# Binder designs against a Parcubacteria group N-terminal domain-containing protein

The target was an N-terminal domain-containing protein from the Parcubacteria group, possibly a single domain of it.

Target sequence: MKSLKEIMSGPSISGYTGSATTRDMVATEIERRWGKAEVKKYDPEQNTCLTFAKWLSLNFVVKKGEKAIKSVTFVEQKDAKGNVIKKIPRPVFLFYVKQIEPRKEKV

Starting binder: SKEMEKYLGILLGYIKSYMKDPKRFFKEEFPEFLEVLRKFAESVEDPKIKDILLQLLYYKKKNPGDEEMDIVLIDSLRDYLVENGFTKYDYLYQ

Folding the sequences together gives this model.
Amino acid sequence: MKSLKEIMSGPSISGYTGSATTRDMVATEIERRWGKAEVKKYDPEQNTCLTFAKWLSLNFVVKKGEKAIKSVTFVEQKDAKGNVIKKIPRPVFLFYVKQIEPRKEKV
Amino acid sequence: SKEMEKYLGILLGYIKSYMKDPKRFFKEEFPEFLEVLRKFAESVEDPKIKDILLQLLYYKKKNPGDEEMDIVLIDSLRDYLVENGFTKYDYLYQ
């Protein structure tokens, strides 16, 4: 199991960090919830704000009572030849590193 | 297995329905979707995959009536299935 520090500094495993809109929405919410000191630590290039499934695949779970950070991603619709015919905006729900804990479940 | 493929097919149908009309899906289909997800999870042999699917159901159970968590659950399931080769985004958008 990778440590949280190794996950955070590792290769990007999120497709959303390239959007300025996504970064701004996440940063605004981090500042609202945890203050200016925490948002100064936020680096959108680190794996610190991921989907529920992504955290779970890394053996981390969301703490009881935590609320997702809502942002936006785009999904590509393709034709039969593989050409992108439109991009559909979709809400994405993320959890910041302060909202997760290691999974402590026996196998 | 034959049973796993059966429930996967039904599950993917619900995910497509959600993506086309989320309001109708949650109003009319969500309880059956959860039951199909449970049956699919029970039919999966790979213990790592089975565990992830059961955890999604567990978090739904812990958050009854939470519309945001319901969206988180189905979005997480969809992305997990794509990442693990059960389907493709192109198929889901048809």
């Amino acid at each position: 199991m990778k440590s949280l520090k190794e996950i955070m500094s590792g290769p990007s495993i999120s497709g959303y960090t390239g959007s300025a809109t996504t970064r701004d929405m996440v940063a605004t919410e981090i500042e609202r919830r945890w203050g200016k000191a925490e948002v100064k630590k936020y680096d959108p290039e680190q794996n610190t704000c991921l989907t529920f499934a992504k955290w779970l695949s890394l053996n981390f779970v969301v703490k009881k009572g935590e609320k997702a950070i809502k942002s936006v991603t785009f999904v590509e619709q393709k034709d039969a030849k593989g050409n992108v015919i439109k991009k559909i905006p979709r809400p994405v729900f993320l959890f910041y590193v302060k909202q997760i804990e290691p999974r402590k479940e026996k196998v | 297995s034959k049973e796993m493929e059966k429930y996967l097919g039904i599950l993917l149908g619900y995910i497509k329905s959600y993506m086309k009309d989320p309001k109708r899906f949650f109003k009319e289909e969500f309880p059956e979707f959860l039951e199909v997800l449970r049956k699919f999870a029970e039919s999966v042999e790979d213990p790592k995959i089975k565990d992830i699917l059961l955890q999604l159901l567990y978090y739904k159970k812990k958050n009854p009536g939470d519309e945001e968590m319901d969206i988180v659950l189905i979005d997480s399931l969809r992305d997990y299935l794509v990442e693990n080769g059960f389907t493709k985004y192109d198929y889901l958008y048809q």

All structures, and all verdicts on whether a replacement strengthened, weakened or preserved binding, were computed rather than measured.

## 1. I52V and Y89P

Binder I52, on helix 3, rested against target L56, while binder loop residue Y89 had no lasting partner. The predicted interaction between the target and this variant was essentially unaffected. V52 touched target L56 and S57, and P89 stayed unengaged, so a smaller branched side chain seemed sufficient at 52. The starting binder remained the baseline.

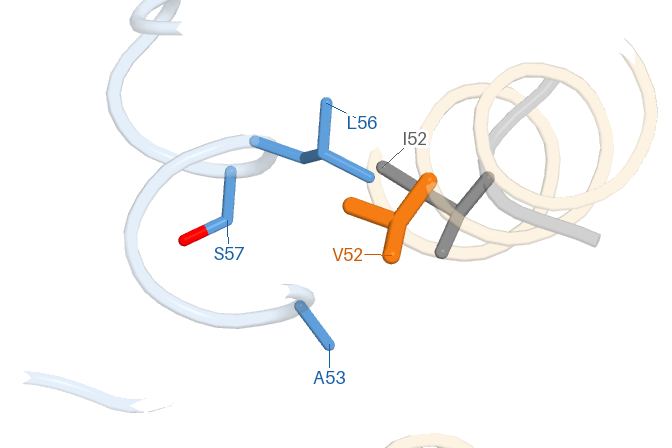
I52V beside target A53, L56 and S57, with the old side chain gray, the new one orange and target residues blue. In every panel, a dashed line is a polar contact in that particular model; only those that persist from model to model count as bonds in the text.

## 2. D51L, D75L and R78L

Binder D51, on helix 3, formed a salt bridge with target R103. On helix 4, D75 grazed target P91 and F93, and R78 lay near the like-charged target R90. The replacements appeared inconsequential for predicted binding, and the baseline stood. L75 settled against target P91 and F93, L51 only brushed target R103, and L78 had no partner. Better packing and less repulsion may have offset the lost salt bridge.

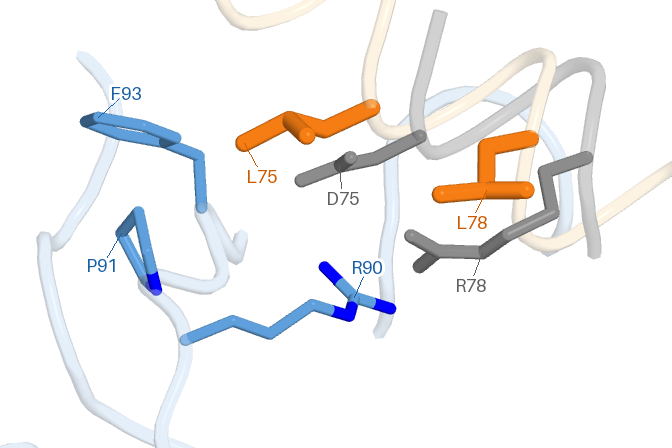
D75L and R78L with target R90, P91 and F93.

## 3. I52V and Y59E

On helix 3, binder I52 contacted target L56, and Y59 lay against target F52. Here was the takeaway for this pair: predicted binding improved greatly, and the design became the baseline.

V52 added target S57, and E59 still met target F52. Elsewhere, binder M69 reached target F52, S76 hydrogen-bonded to the backbone of target A53, and E83 touched target G15. Since I52V had accompanied no gain in design 1, Y59E was the likelier cause. Its own contacts did not explain the gain, though helix 4 may have seated better.

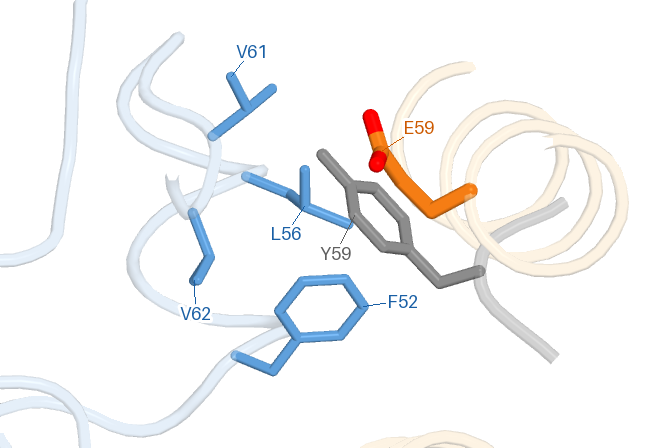
Y59E with target F52, L56, V61 and V62.

## 4. D51I, V72L and D75A

Binder D51 paired with target R103 and K106. On helix 4, V72 nestled among target F52, F93 and F95, and D75 touched target F93. As for these replacements, the binder ended up with far worse predicted binding, and none was kept. It could not be placed reliably, leaving its contacts unknown. Lost charge pairing or a poor fit of leucine among the aromatic rings could have contributed.

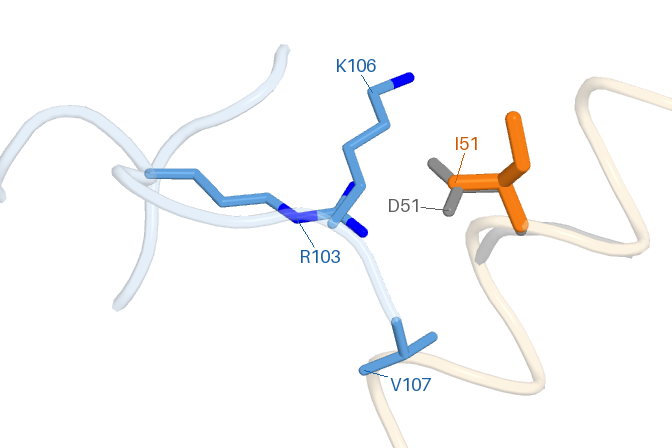
D51I, laid onto the earlier design's pose, with target R103, K106 and V107.

## 5. Q55W, Y89M and D90G

Binder Q55, on helix 3, touched target L56 and hydrogen-bonded to target R103. In the loop, Y89 met target V75 and hydrogen-bonded to target R90, while D90 skimmed target E76, Q77 and K78. The modelled interaction with this variant suffered badly, so the baseline stayed.

W55 spread across target L56, V61, R103 and K106, M89 kept only target V75, and G90 was unengaged. Both hydrogen bonds disappeared, as did the one from binder S76 to target A53. The bulky tryptophan may have disturbed the seating, but its effect was not isolated.

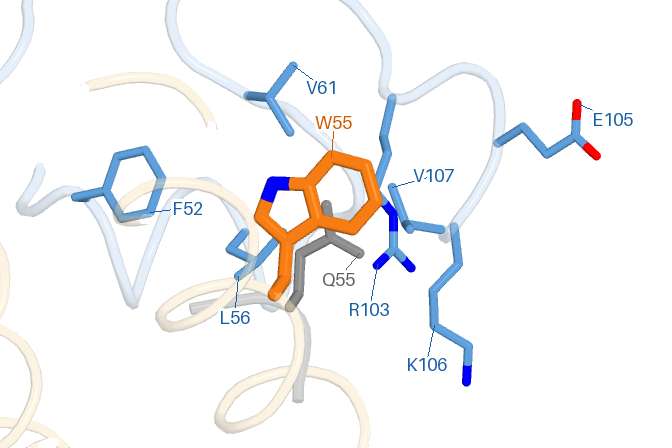
Q55W with target F52, L56, V61, R103 and K106.

## 6. Y58E, R78P and E83K

Binder Y58, on helix 3, leaned on target V107. On helix 4, R78 sat near target R90, and E83 touched target G15 and formed a salt bridge with target K54. The set appeared highly detrimental to predicted binding and was dropped. The binder shifted, and none of the new residues held a contact. Proline could have distorted the helix, and lysine at 83 was probably repelled by target K54.

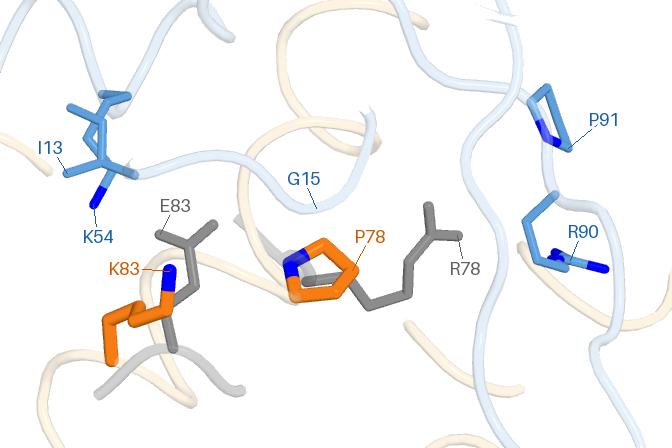
E83K and R78P with target I13, G15, K54, R90 and P91.

## 7. L54V and Y93F

Binder L54, on helix 3, only grazed target V107, while loop residue Y93 lay against target V75 and I88. The takeaway was that computed binding deteriorated sharply, leaving the baseline in place. V54 still grazed target V107, but binder F93 had no stable partner. The salt bridge from binder D79 to target R90 and the S76 hydrogen bond to target A53 also vanished. Local contacts did not explain why such conservative replacements had such scattered effects, or which was responsible.

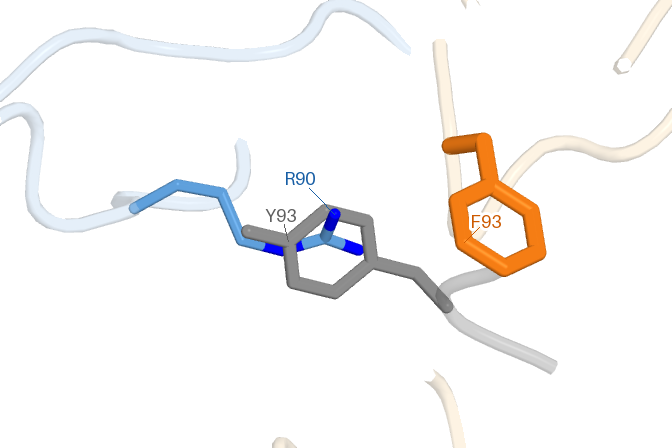
Y93F near target R90, with the old binder laid onto the new pose.

## 8. E59N and E83R

Binder E59 contacted target F52, and E83 engaged target G15 and K54. With these replacements, the binder was predicted to end up binding far worse, and neither was kept. N59 stayed on target F52, but R83 merely brushed target G15 and Y16, without the salt bridge. Binder S76 again lost its hydrogen bond. Together with design 6, this suggested that a positive charge fitted poorly opposite target K54, although neither reversal was tested alone.

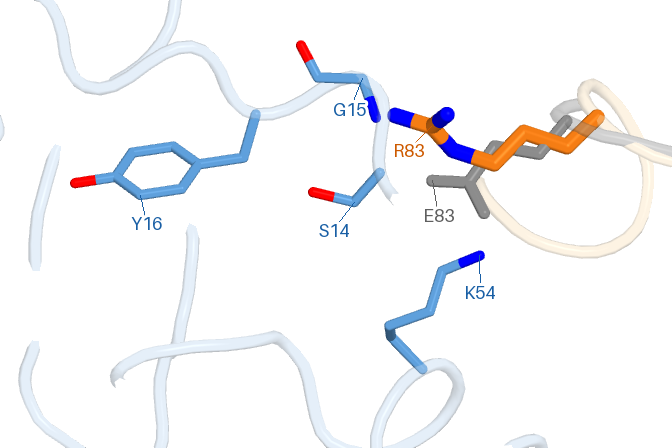
E83R with target S14, G15, Y16 and K54.

## 9. M69F and D75H

On helix 4, binder M69 touched target F52, and D75 touched target F93. The predicted interaction between the target and this variant benefited, making it the baseline. F69 kept target F52, H75 covered target P91 as well as F93, and binder R78 gained a hydrogen bond to the backbone of target P91. Ring-shaped side chains plausibly suited these aromatic and proline surfaces, though the credit could not be divided.

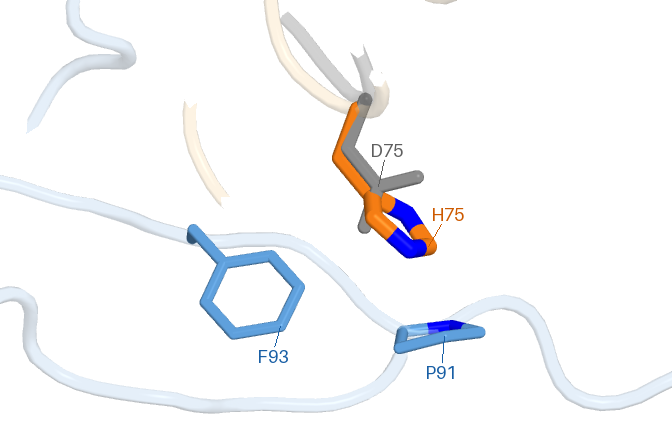
D75H with target P91 and F93.

## 10. F69M and H75E

Binder F69 rested on target F52, and H75 spanned target P91 and F93. The pair appeared detrimental to modelled binding, so the baseline held. M69 still met target F52, while E75 reached only target F93. This largely undid design 9, and suggested that methionine and an acid matched these nonpolar surfaces less well than the rings did.

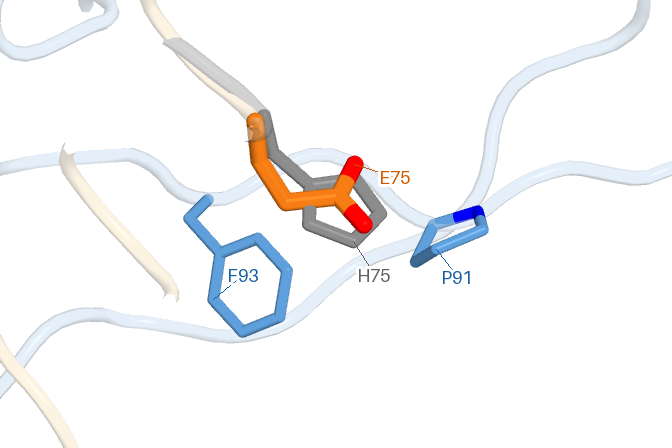
H75E with target P91 and F93.

## 11. I71M and H75I

Binder I71 and H75, a helical turn apart, both contacted target F93, with H75 also on target P91. The takeaway here was that predicted binding deteriorated, and the pair was set aside. Both new residues touched target F93, but position 75 lost target P91, and binder E68 lost its salt bridge to target K67. Shape and reach at 75 may have mattered more than hydrophobicity alone.

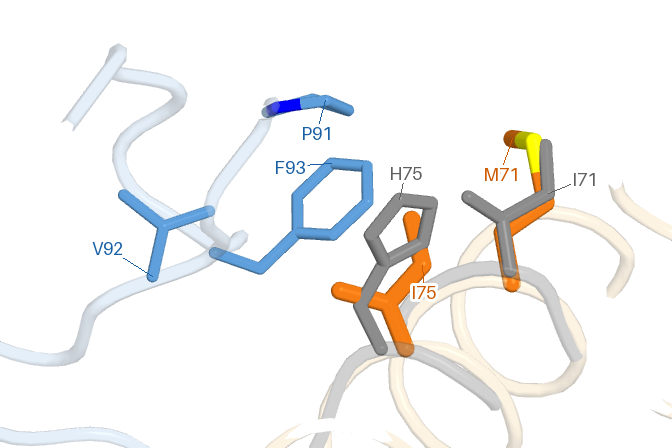
H75I and I71M with target P91, V92 and F93.

## 12. E59Y, V72I and R78F

Binder E59 met target F52, and V72 met target F93 and F95. R78 lay against target R90 and hydrogen-bonded to the backbone of target P91. As for this set, the binder was expected to bind about as well as before, and the baseline was unchanged.

Y59 added target L56 and V61, I72 added target A68, and F78 stayed on target R90 without the hydrogen bond. Given design 3, relief of charge repulsion at 78 may have masked a cost of restoring tyrosine.

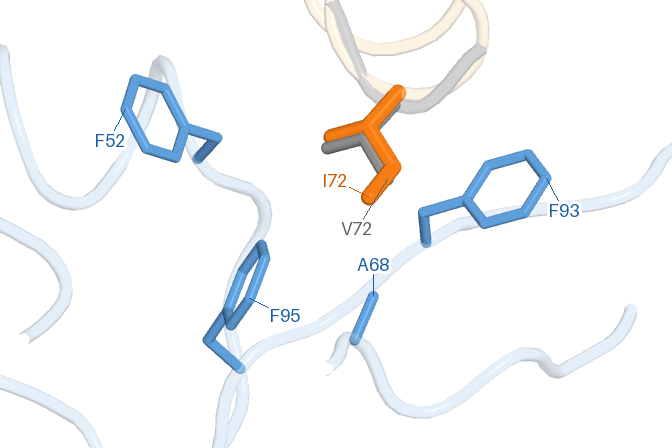
V72I with target F52, A68, F93 and F95.

## 13. Q55N and I71T

Binder Q55 touched target L56, R103 and V107, hydrogen-bonding to the arginine, and I71 touched target F93. The computed interaction with this variant was largely unaffected, and the baseline stayed. Both smaller residues kept their neighbours, although N55 lacked the hydrogen bond, and binder L56 gained target A53. The bond from position 55 therefore seemed dispensable.

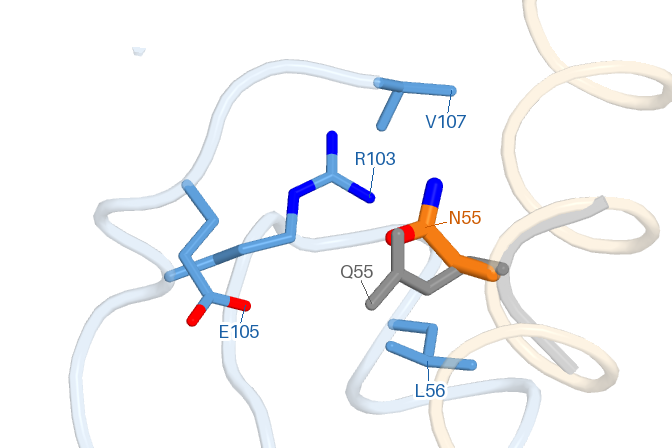
Q55N with target L56, R103, E105 and V107.

## 14. L56W and S76V

Binder L56, on helix 3, sat against target F52 and L56, while S76, on helix 4, lightly touched target T51, F52 and A53. The replacements appeared severely detrimental to predicted binding and were discarded. No dependable arrangement of the complex emerged. Tryptophan may have overfilled its space, and valine may have crowded the target backbone while lacking serine's hydroxyl.

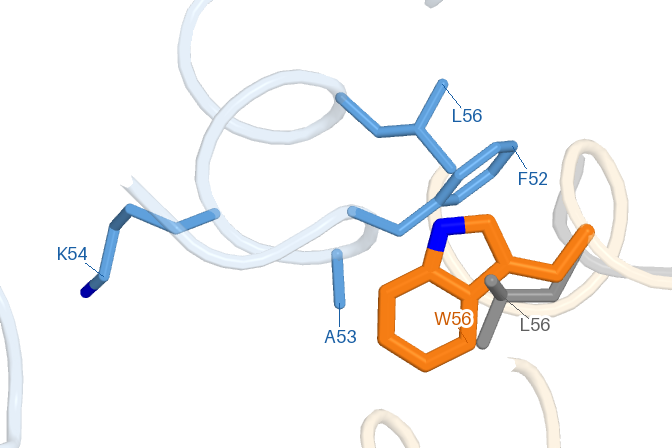
L56W, laid onto the earlier design's pose, with target F52, A53, K54 and L56.

## 15. Q55G, R78F and Y89D

Binder Q55 contacted target L56, R103 and V107, R78 engaged target R90 and P91, and Y89 touched target V75 and hydrogen-bonded to target R90. Here was the takeaway for this set: predicted binding improved, and the design became the baseline.

G55 scarcely reached the target. F78 lay against target R90, and D89 formed a salt bridge with that arginine while keeping target V75. Binder L56, E59 and Y93 gained target A53, V61 and R90, respectively. Removing a positive charge and adding a negative one probably suited target R90, and glycine may have let helix 3 settle closer. No single replacement was isolated.

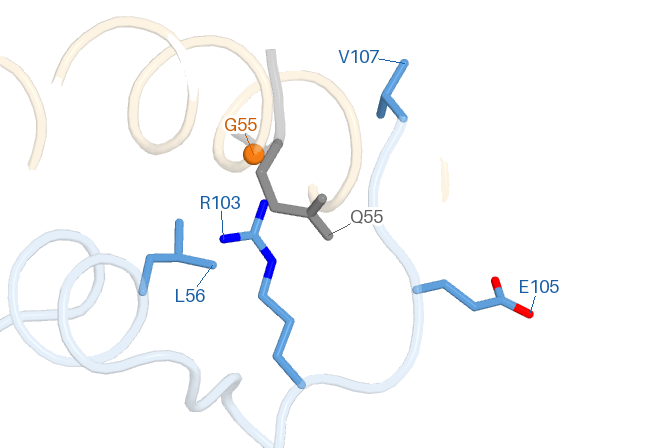
Q55G with target L56, R103, E105 and V107.

## 16. S76K and D79E

On helix 4, binder S76 hydrogen-bonded to the backbone of target A53, and D79 touched target Y16 and paired with target R90. With this pair, the binder ended up far worse in predicted binding, and the baseline stood. Its position was too uncertain to assign contacts. As in design 14, a larger residue at 76 may not have fitted, though lengthening the acid at 79 could also have mattered.

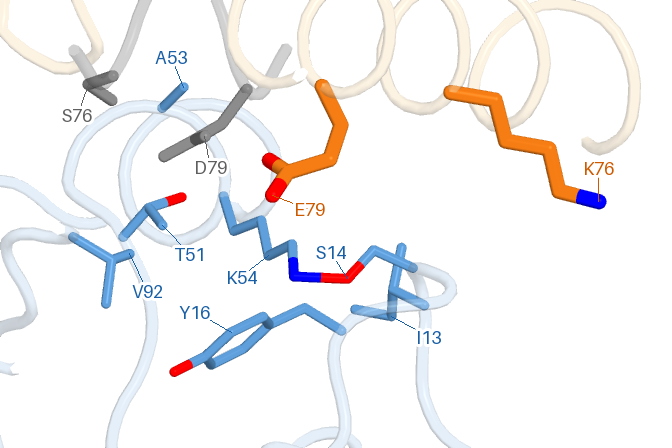
D79E and S76K, laid onto the earlier design's pose, with target Y16, T51, A53, K54 and V92.

## 17. E68N and F78Y

Binder E68, on helix 4, formed a salt bridge with target K67, and F78 rested on target R90. The modelled interaction between the target and this variant was about the same, so neither replacement was adopted. N68 had no lasting partner, and Y78 kept target R90. The salt bridge apparently contributed little, and either ring seemed able to lie against arginine.

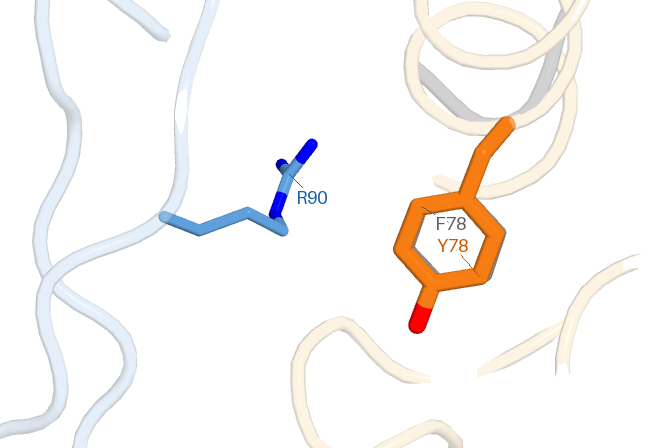
F78Y with target R90.

## 18. Y91F and Y93F

In the binder's loop, Y91 had no regular partner, while Y93 touched target V75, I88 and R90 and made a backbone hydrogen bond to target Q77. The pair appeared inconsequential for predicted binding, and the baseline remained. F91 stayed unengaged, and binder F93 kept only target V75 and I88. Nonpolar contact seemed sufficient here, which pointed to L54V or the different surrounding sequence as the problem in design 7.

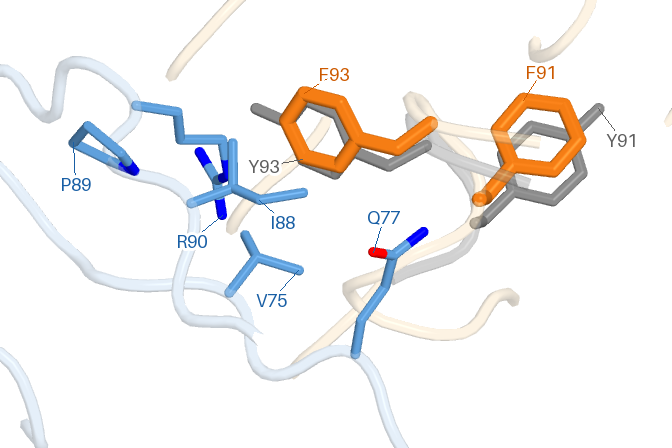
Y93F and Y91F with target V75, Q77, I88, P89 and R90.

## 19. H75Y and D79G

Binder H75 covered target P91 and F93, while D79 touched target Y16 and formed a salt bridge with target R90. The takeaway was that computed binding held steady, and the baseline was retained. Y75 spanned target R90, P91 and F93, while G79 lost its partners. The larger ring may have compensated, or binder D89 may have supplied enough negative charge near target R90.

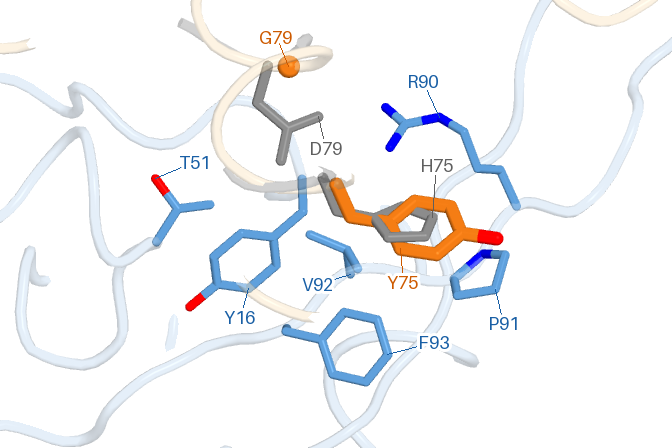
H75Y and D79G with target Y16, R90, P91 and F93.

## The final design and the target's preferences

Design 15 was the best overall, with a confidently modelled interface and far better predicted binding than the start. It carried I52V, Q55G, Y59E, M69F, D75H, R78F and Y89D.

Final binder: SKEMEKYLGILLGYIKSYMKDPKRFFKEEFPEFLEVLRKFAESVEDPKIKDVLLGLLYEKKKNPGDEEFDIVLIHSLFDYLVENGFTKDDYLYQ

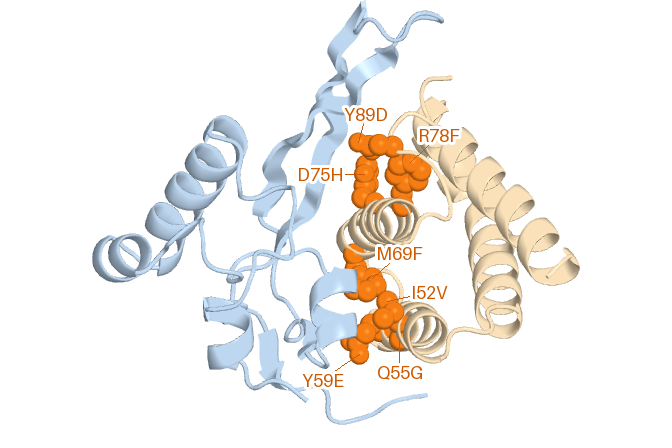
The whole final complex, with the target pale blue, the binder pale orange and side chains that differ from the start as orange spheres.

The predictions favored a closely fitted, mostly nonpolar core on helices 3 and 4. Binder V52, L56 and F69 covered the target helix around F52, A53 and L56, while binder I71 and V72 met the strand bearing target F93 and F95. At binder position 75, a histidine or tyrosine ring reaching target P91 fared well. Glutamate at 59 accompanied the largest gain, for reasons the contacts left open.

Around that core, the predictions favored acids at binder 51, facing target R103 and K106, and at 83, facing target K54. Target R90 was best served by an aromatic residue at binder 78 and an acid at 89. Small residues suited binder 55 and 76, with serine at 76 bonding to the target backbone, and a ring at binder 93 covered target V75 and I88.

The predictions argued against positive charge at binder 83, proline within helix 4, tryptophan at 55 or 56, and larger residues at 76, and they cast doubt on leucine at 72 and valine at 54. Because every design combined replacements, these preferences remained inferences.